# Substitutions in a minibinder against a TonB C-terminal domain-containing protein

The target, a TonB C-terminal domain-containing protein from Betaproteobacteria: MIKPMWMAALALGSMPALAAGALDPYPVSVWTRVLFGVDGKPVEYTVVDEPKYPAKFVENVKVRVAQATIQPPLVDGKPVTLRSGVEMRFTVTPNADGGGSVRVDGLSVGPIPIQRSLASYPADIAANGGWEGQVLGVCTVGVLGRCKTVDVVAQPGMPESVRRYAKASLDGWVFEPQQVDGKAVESEYRLLMYLNTMDTTPEDFRQDKFERLLKKK

The starting binder, 67 residues long: MIKVIIELIDKENGEYRATVEDEDGNTLDTEIIRADDREELYEKLIFIIFAYDLAKNGEEVEFRIKE

Predicted starting complex, target first:
Amino acid sequence: MIKPMWMAALALGSMPALAAGALDPYPVSVWTRVLFGVDGKPVEYTVVDEPKYPAKFVENVKVRVAQATIQPPLVDGKPVTLRSGVEMRFTVTPNADGGGSVRVDGLSVGPIPIQRSLASYPADIAANGGWEGQVLGVCTVGVLGRCKTVDVVAQPGMPESVRRYAKASLDGWVFEPQQVDGKAVESEYRLLMYLNTMDTTPEDFRQDKFERLLKKK
Amino acid sequence: MIKVIIELIDKENGEYRATVEDEDGNTLDTEIIRADDREELYEKLIFIIFAYDLAKNGEEVEFRIKE
Repeated sequence: MIKPMWMAALALGSMPALAAGALDPYPVSVWTRVLFGVDGKPVEYTVVDEPKYPAKFVENVKVRVAQATIQPPLVDGKPVTLRSGVEMRFTVTPNADGGGSVRVDGLSVGPIPIQRSLASYPADIAANGGWEGQVLGVCTVGVLGRCKTVDVVAQPGMPESVRRYAKASLDGWVFEPQQVDGKAVESEYRLLMYLNTMDTTPEDFRQDKFERLLKKK
Repeated sequence: MIKVIIELIDKENGEYRATVEDEDGNTLDTEIIRADDREELYEKLIFIIFAYDLAKNGEEVEFRIKE
């Protein structure tokens, strides 16, 4: 009997009612590099890693991104360009029978994570009976594409080793920063992680959809 | 609700047919997917289904694998 490899639990805050036989839903993200003109409308857009996606998917992502509008940033009171990532998030809800469902959750604007890593699994948690929960990491992405700071939003009962793990993980990430009027700026990146440290093997966090999405086969 | 039905059509070459149906069962589109293993198939299916979810303006799209 083969267990679905994508069954790593990802907690979505406002999940719809699950169908019978539904497994834990998980997010998927697709990034687009976008240049927003001074009117706040896209004038250039390229899907990150475009060749690895089906052409029809790329077309539809571009159609959706082309409709995005922002309030243009101001320099000395005048609107200027913004070069930024646009994240399109999807929720996949698999079923035990191999089918499932897909829903578009929305778009957000921010720096593009181009290299992701995970720190070493906190072994002390397994020794102490484990911990399961959501962890929100908030990275201030500097102009060189690294987190200048990482804050981990405390959850009730969250072990310190979990906080350190989340922080150390994000500390290793590399981003393409946003650019205002052609110049890199600081920006915020928010990462919601679901952790289940009840296992002595980190495959679940682990079989963590972030890990699978970050590593191209 | 849009449904995507995935059917194995050539086991030896790993070819699958994805049929997109509207809520009345009418075929809207048909695509051929080639995958060497189940993980690759699932990844490709997810992105094809995303395409139709995008086209449906964020409504949920179901998929089912017939094998």

Binder helix 1 and the following loop covered a hydrophobic patch formed by target V28, F57, M88, F90, V92, V102 and V104, with target K56 and N60 at its rim. Alongside, binder strand 4 made backbone hydrogen bonds with target G100 and V102. All structures and binding effects described here were computed, not measured.

## 1. E62Q and F63D

The E62Q and F63D changes were predicted to hurt binding badly. On strand 4, binder E62 had only grazed the target, whereas F63 had lain across target G99 through V102. The design could not be placed reliably, but exchanging that ring for a charge seemed the likelier cause.

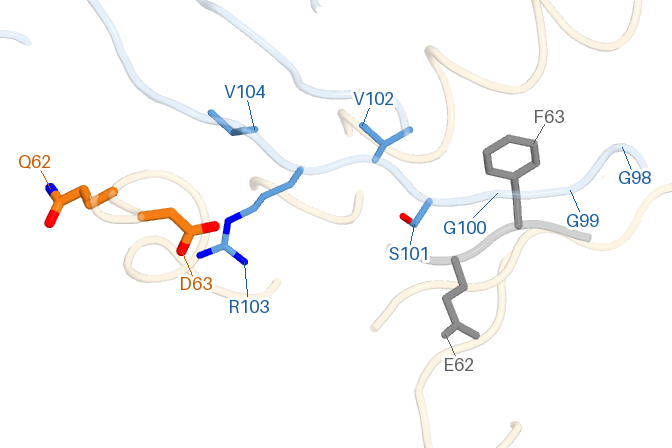
F63D and E62Q overlaid on the earlier pose beside target G98 through V104, with old side chains gray, new ones orange and target residues blue. In every panel, a dashed line is a polar contact in that particular model; only those that persist from model to model count as bonds in the text.

## 2. D29A and F63H

With D29A and F63H in place, the binder was predicted to fall far short of the starting design, and its pose was uncertain. Alanine removed a salt bridge from strand 3 to target K56, while histidine made the ring at binder position 63 more polar. Either could have been responsible.

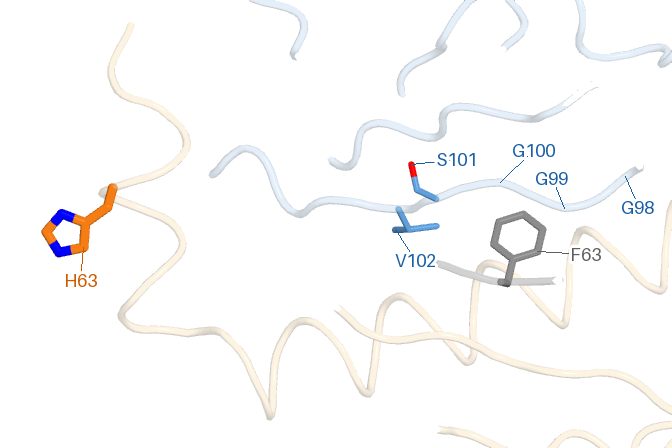
F63H overlaid on the earlier pose beside target G98 through V102.

## 3. D53G and F63Y

Predicted affinity after D53G and F63Y was essentially unchanged. Tyrosine kept phenylalanine's packing and its backbone bond to target G100. In the binder loop, glycine gave up contact with target R103 and a hydrogen bond to target V104. Neither substitution was kept.

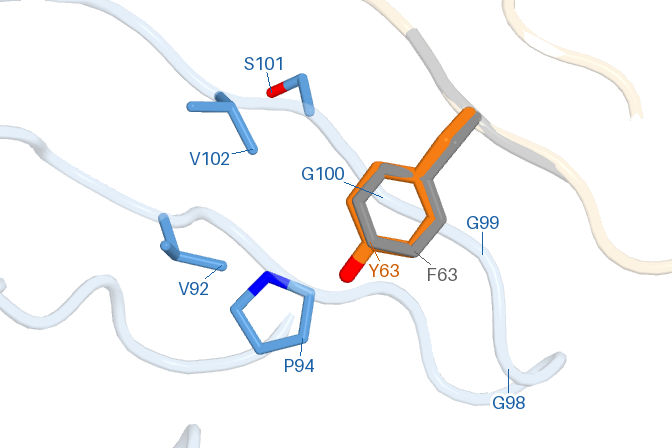
F63Y beside target V92, P94 and G98 through V102.

## 4. F50I and I65K

F50I and I65K weakened predicted binding and left no dependable pose. Binder F50 had reached from helix 1 to target V28, F57, F90, V92 and V102, a space that isoleucine may have filled poorly. Binder I65 had touched target G98, so its replacement could also have contributed.

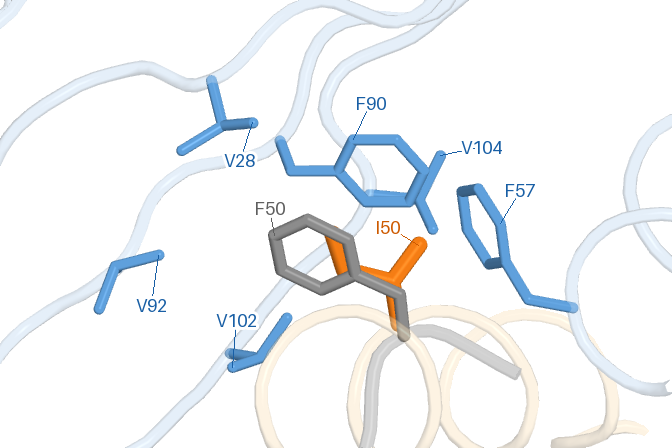
F50I overlaid on the earlier pose among target V28, F57, F90, V92 and V102.

## 5. F50Y and N57E

Consider F50Y and N57E. They greatly helped predicted binding, giving a new best design so far. Binder Y50 sat against target F57, N60, V61, M88, F90 and V104, the very residues binder L54 had covered at the start, which suggested that the helix had shifted. In the loop, binder E57 turned a glancing contact with target R64 into a salt bridge. Either the new seating or the charge pair could explain the gain.

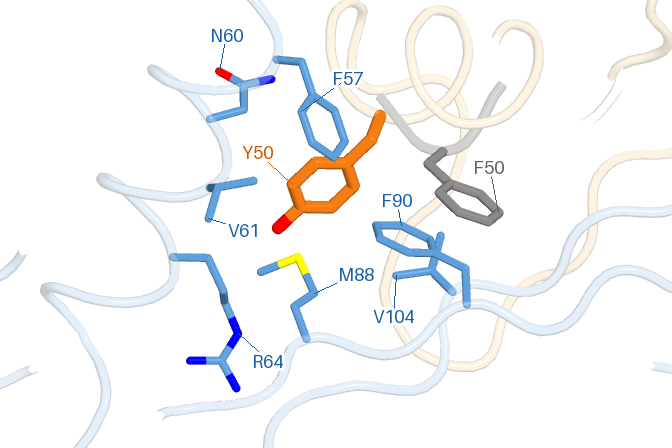
F50Y among target F57, N60, V61, M88, F90 and V104.

## 6. A55G and E60R

The A55G and E60R changes severely hurt predicted binding, and no trustworthy pose emerged. Binder E60, on strand 4, had hydrogen-bonded to target S101 and rested against target R103, so arginine probably brought like charges together. Glycine may also have loosened the binder loop.

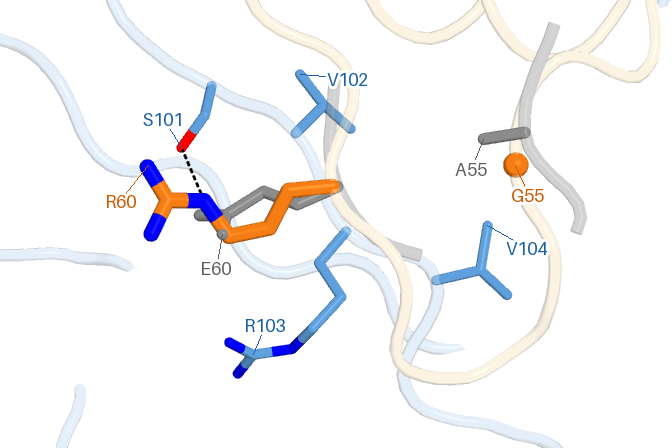
E60R and A55G beside target S101 through V104.

## 7. Y50E and F63L

With Y50E and F63L in place, the binder roughly matched the best design so far in predicted binding, and neither was kept. Binder E50 lost target V61 and V104 but formed a salt bridge with target R64, perhaps in compensation. Binder L63 retained the contacts along the target strand, suggesting that an aromatic ring was not essential there.

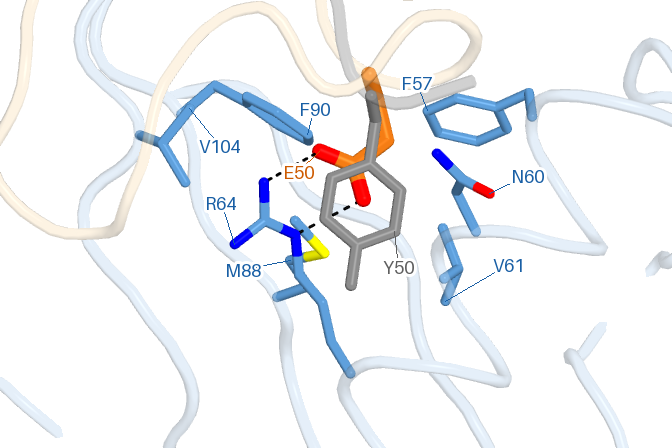
Y50E among target F57, N60, R64, M88 and F90.

## 8. A55L and E60R

Predicted affinity after A55L and E60R was sharply reduced. Leucine packed against target V102, R103 and V104, but arginine lost the hydrogen bond to target S101, and binder E59 lost its backbone bond to target V104. Two poor designs now shared E60R, making it the stronger suspect.

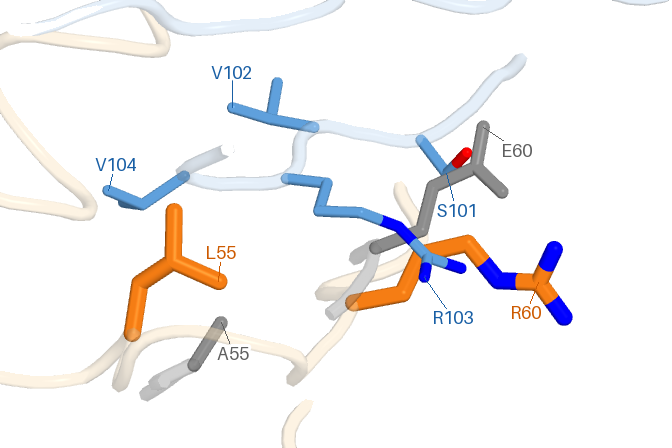
E60R and A55L beside target S101 through V104.

## 9. F47Q and A51G

F47Q and A51G strengthened predicted binding, and both helix 1 substitutions were carried forward. Glutamine still lay against target Y53, P54 and F57, while glycine shed contacts with target K56 and F57 but kept the backbone bond to target N60. Binder E39, Y42 and E43 all gained contact with target Y26, so the reduced bulk may have let the helix settle toward that residue.

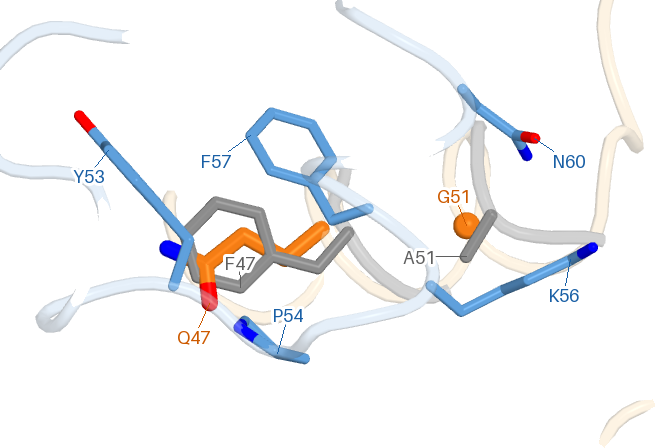
F47Q and A51G beside target Y53, P54, K56, F57 and N60.

## 10. E39R and R64K

Next came E39R and R64K, which hurt predicted binding. On helix 1, binder E39 had rested on target Y26, whereas arginine sat near target R206, a plausible repulsion. Position 64 on binder strand 4 made little contact either way, although its neighbour I65 lost a backbone bond to target G98.

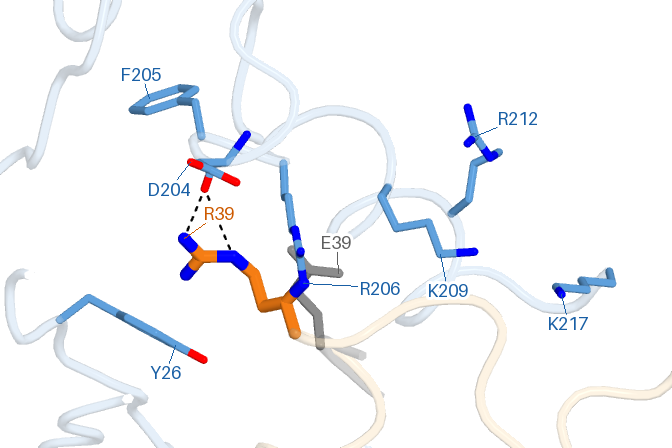
E39R with target Y26, D204, R206 and K209.

## 11. A55L and V61A

The A55L and V61A changes helped predicted binding and were kept. Binder L55 packed against target V104, which alanine had only brushed, and binder A61 preserved the backbone bond to target V102. Binder Y52 also gained target K56, and binder L54 gained target N60 and V63. Better loop packing was a plausible cause, and the result pointed further to E60R as the liability in design 8.

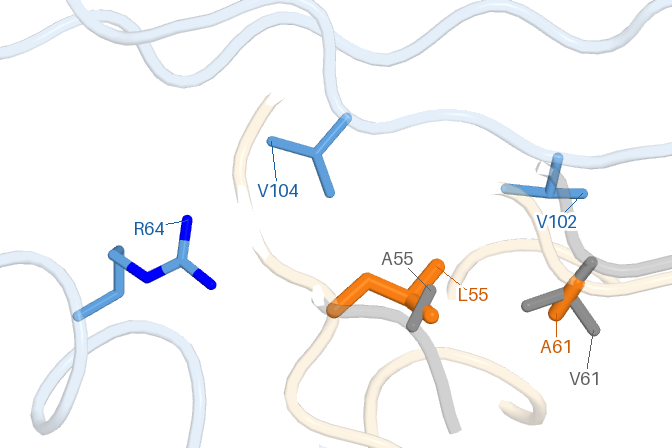
V61A and A55L with target R64, V102 and V104.

## 12. D53I and A61S

With D53I and A61S in place, the binder was predicted to underperform the best design so far. Isoleucine gained a backbone bond to target N60, and serine kept the one to target V102. The cost may have been indirect, since binder Y52 left target K56 and binder E60 lost its hydrogen bond to target S101.

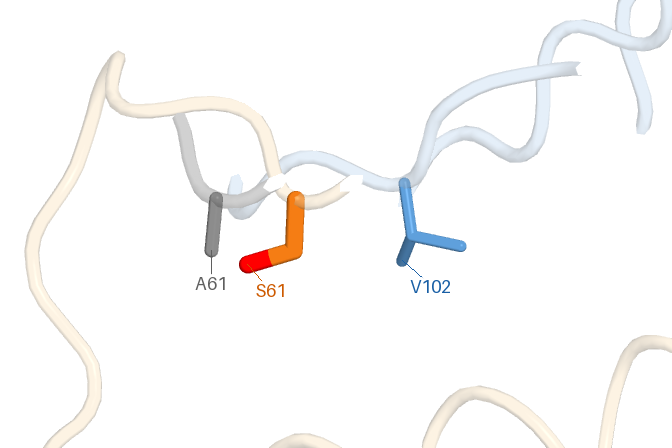
A61S beside target V102.

## 13. Y42R and Y50F

Computed affinity after Y42R and Y50F was greatly reduced. On helix 1, binder Y42 had covered target Y26, V92 and P94, of which arginine kept only V92. Phenylalanine retained all of binder Y50's contacts. That pointed toward Y42R, although a role for the hydroxyl at position 50 could not be excluded.

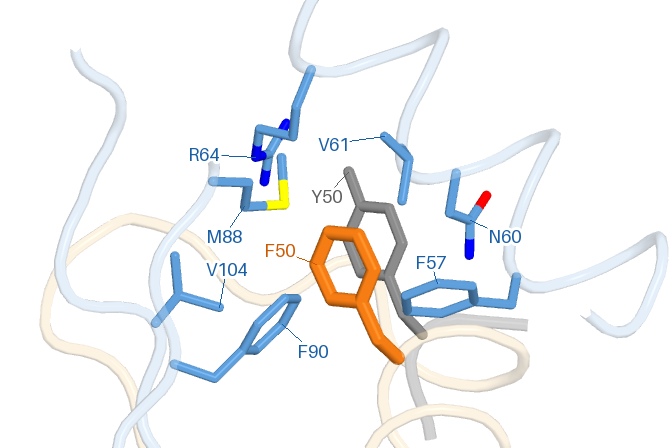
Y50F among target F57, N60, V61, M88, F90 and V104.

## 14. I46F and E60N

I46F and E60N greatly weakened predicted binding. The larger side chain at binder position 46 reached target V30 and F57 but left V92, and binder E39 and E43 lost target Y26, as though helix 1 had been displaced. Asparagine meanwhile forfeited the hydrogen bond to target S101 and a salt bridge with target R103. Both could have mattered.

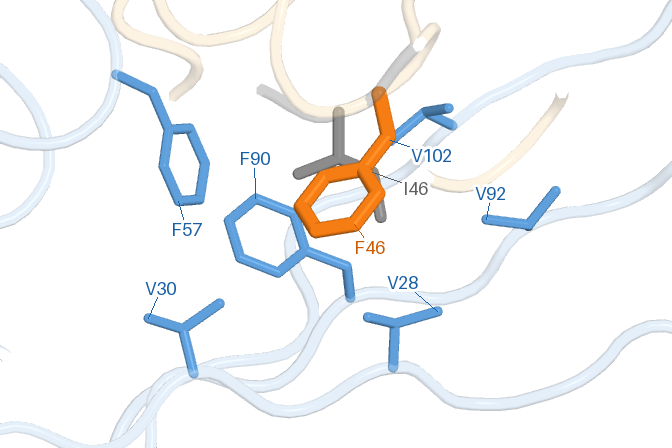
I46F among target V28, V30, F57, F90, V92 and V102.

## 15. Y50H and G58V

Take Y50H and G58V, which were predicted to hurt binding severely. Histidine no longer packed against target N60, V61 or M88. On strand 4, binder G58 had made a backbone bond to target V104, while valine held no stable contact, perhaps because the backbone there needed glycine's conformational freedom.

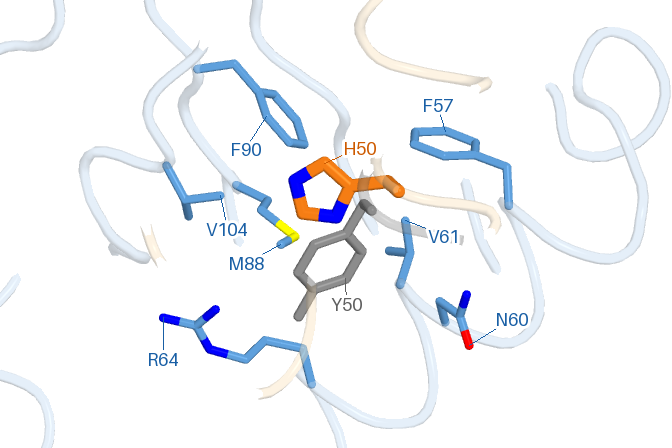
Y50H with target F57, N60, V61, M88, F90 and V104.

## 16. E39R and Y52N

The E39R and Y52N changes hurt predicted binding. Arginine stayed on target Y26 this time, but binder Y42 and E43 lost their contacts with it. At the end of helix 1, asparagine scarcely reached target K56, where tyrosine had packed. E39R had now appeared in two weaker designs, though never alone.

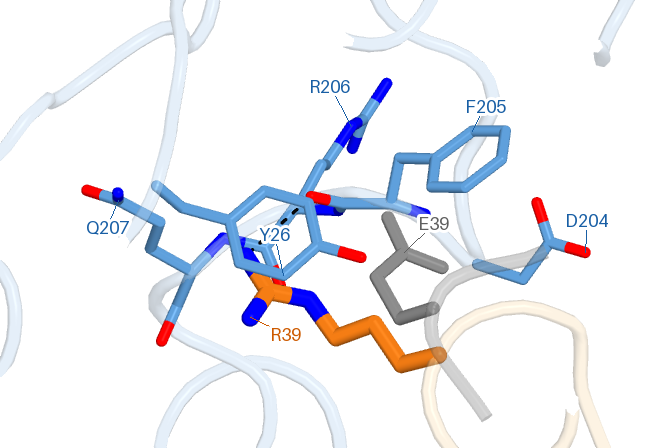
E39R with target Y26 and D204 through Q207.

## 17. L55K and E59H

Modelled affinity after L55K and E59H was reduced. Lysine gave up most of leucine's contact with target V104, a nonpolar side chain with little to offer a charge. Position 59 on binder strand 4 only skimmed the target before and after, so L55K seemed the likelier cause.

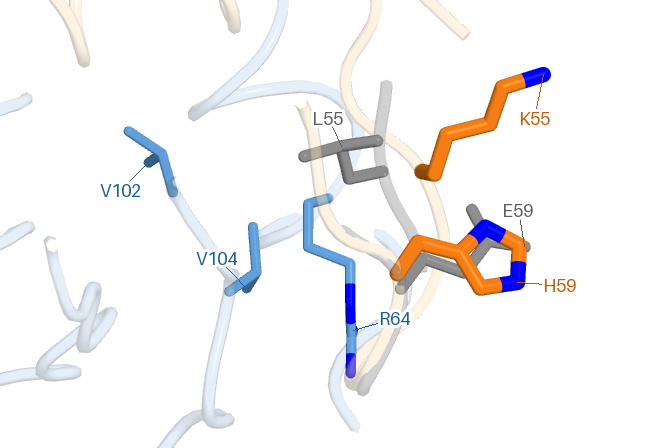
E59H and L55K with target R64, V102 and V104.

## What the target wants from a binder

Design 11 was the best overall. It carried F47Q, F50Y, A51G, A55L, N57E and V61A, had a confidently modelled interface, and was predicted to bind far better than the start.

Its sequence: MIKVIIELIDKENGEYRATVEDEDGNTLDTEIIRADDREELYEKLIQIIYGYDLLKEGEEAEFRIKE

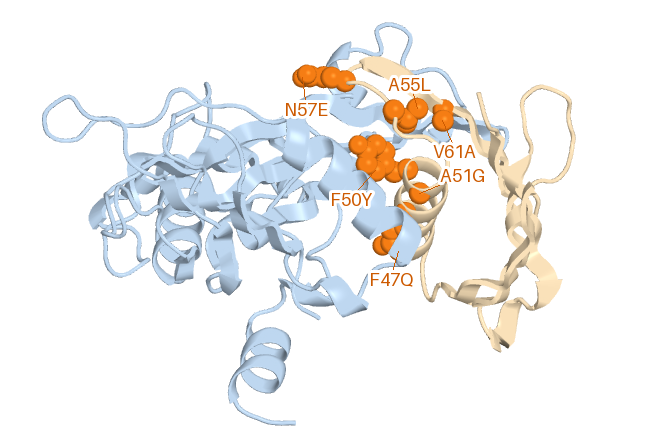
The final complex, with the target pale blue, the binder pale orange and side chains that differ from the start as orange spheres.

Because substitutions came in pairs, the preferences at single positions are inferences. On binder helix 1, the predictions favored Y42 against target Y26, V92 and P94, a medium-sized hydrophobic I46 against target V28 and F90, and the less bulky Q47 and G51 pair. Binder Y50 covered the patch around target F57 and M88, although glutamate paired with target R64 was tolerated there. In the binder loop, they favored a nonpolar L55 on target V104, and E57, though its salt bridge did not persist.

Along binder strand 4, the predictions favored backbone pairing through G58, A61, F63 and I65, an acidic E60 facing target S101 and R103, and phenylalanine, tyrosine or leucine at position 63. They disfavored binders with positive charge at 39, 42, 55 or 60, extra bulk at 46 or 58, isoleucine or histidine at 50, or aspartate or histidine at 63.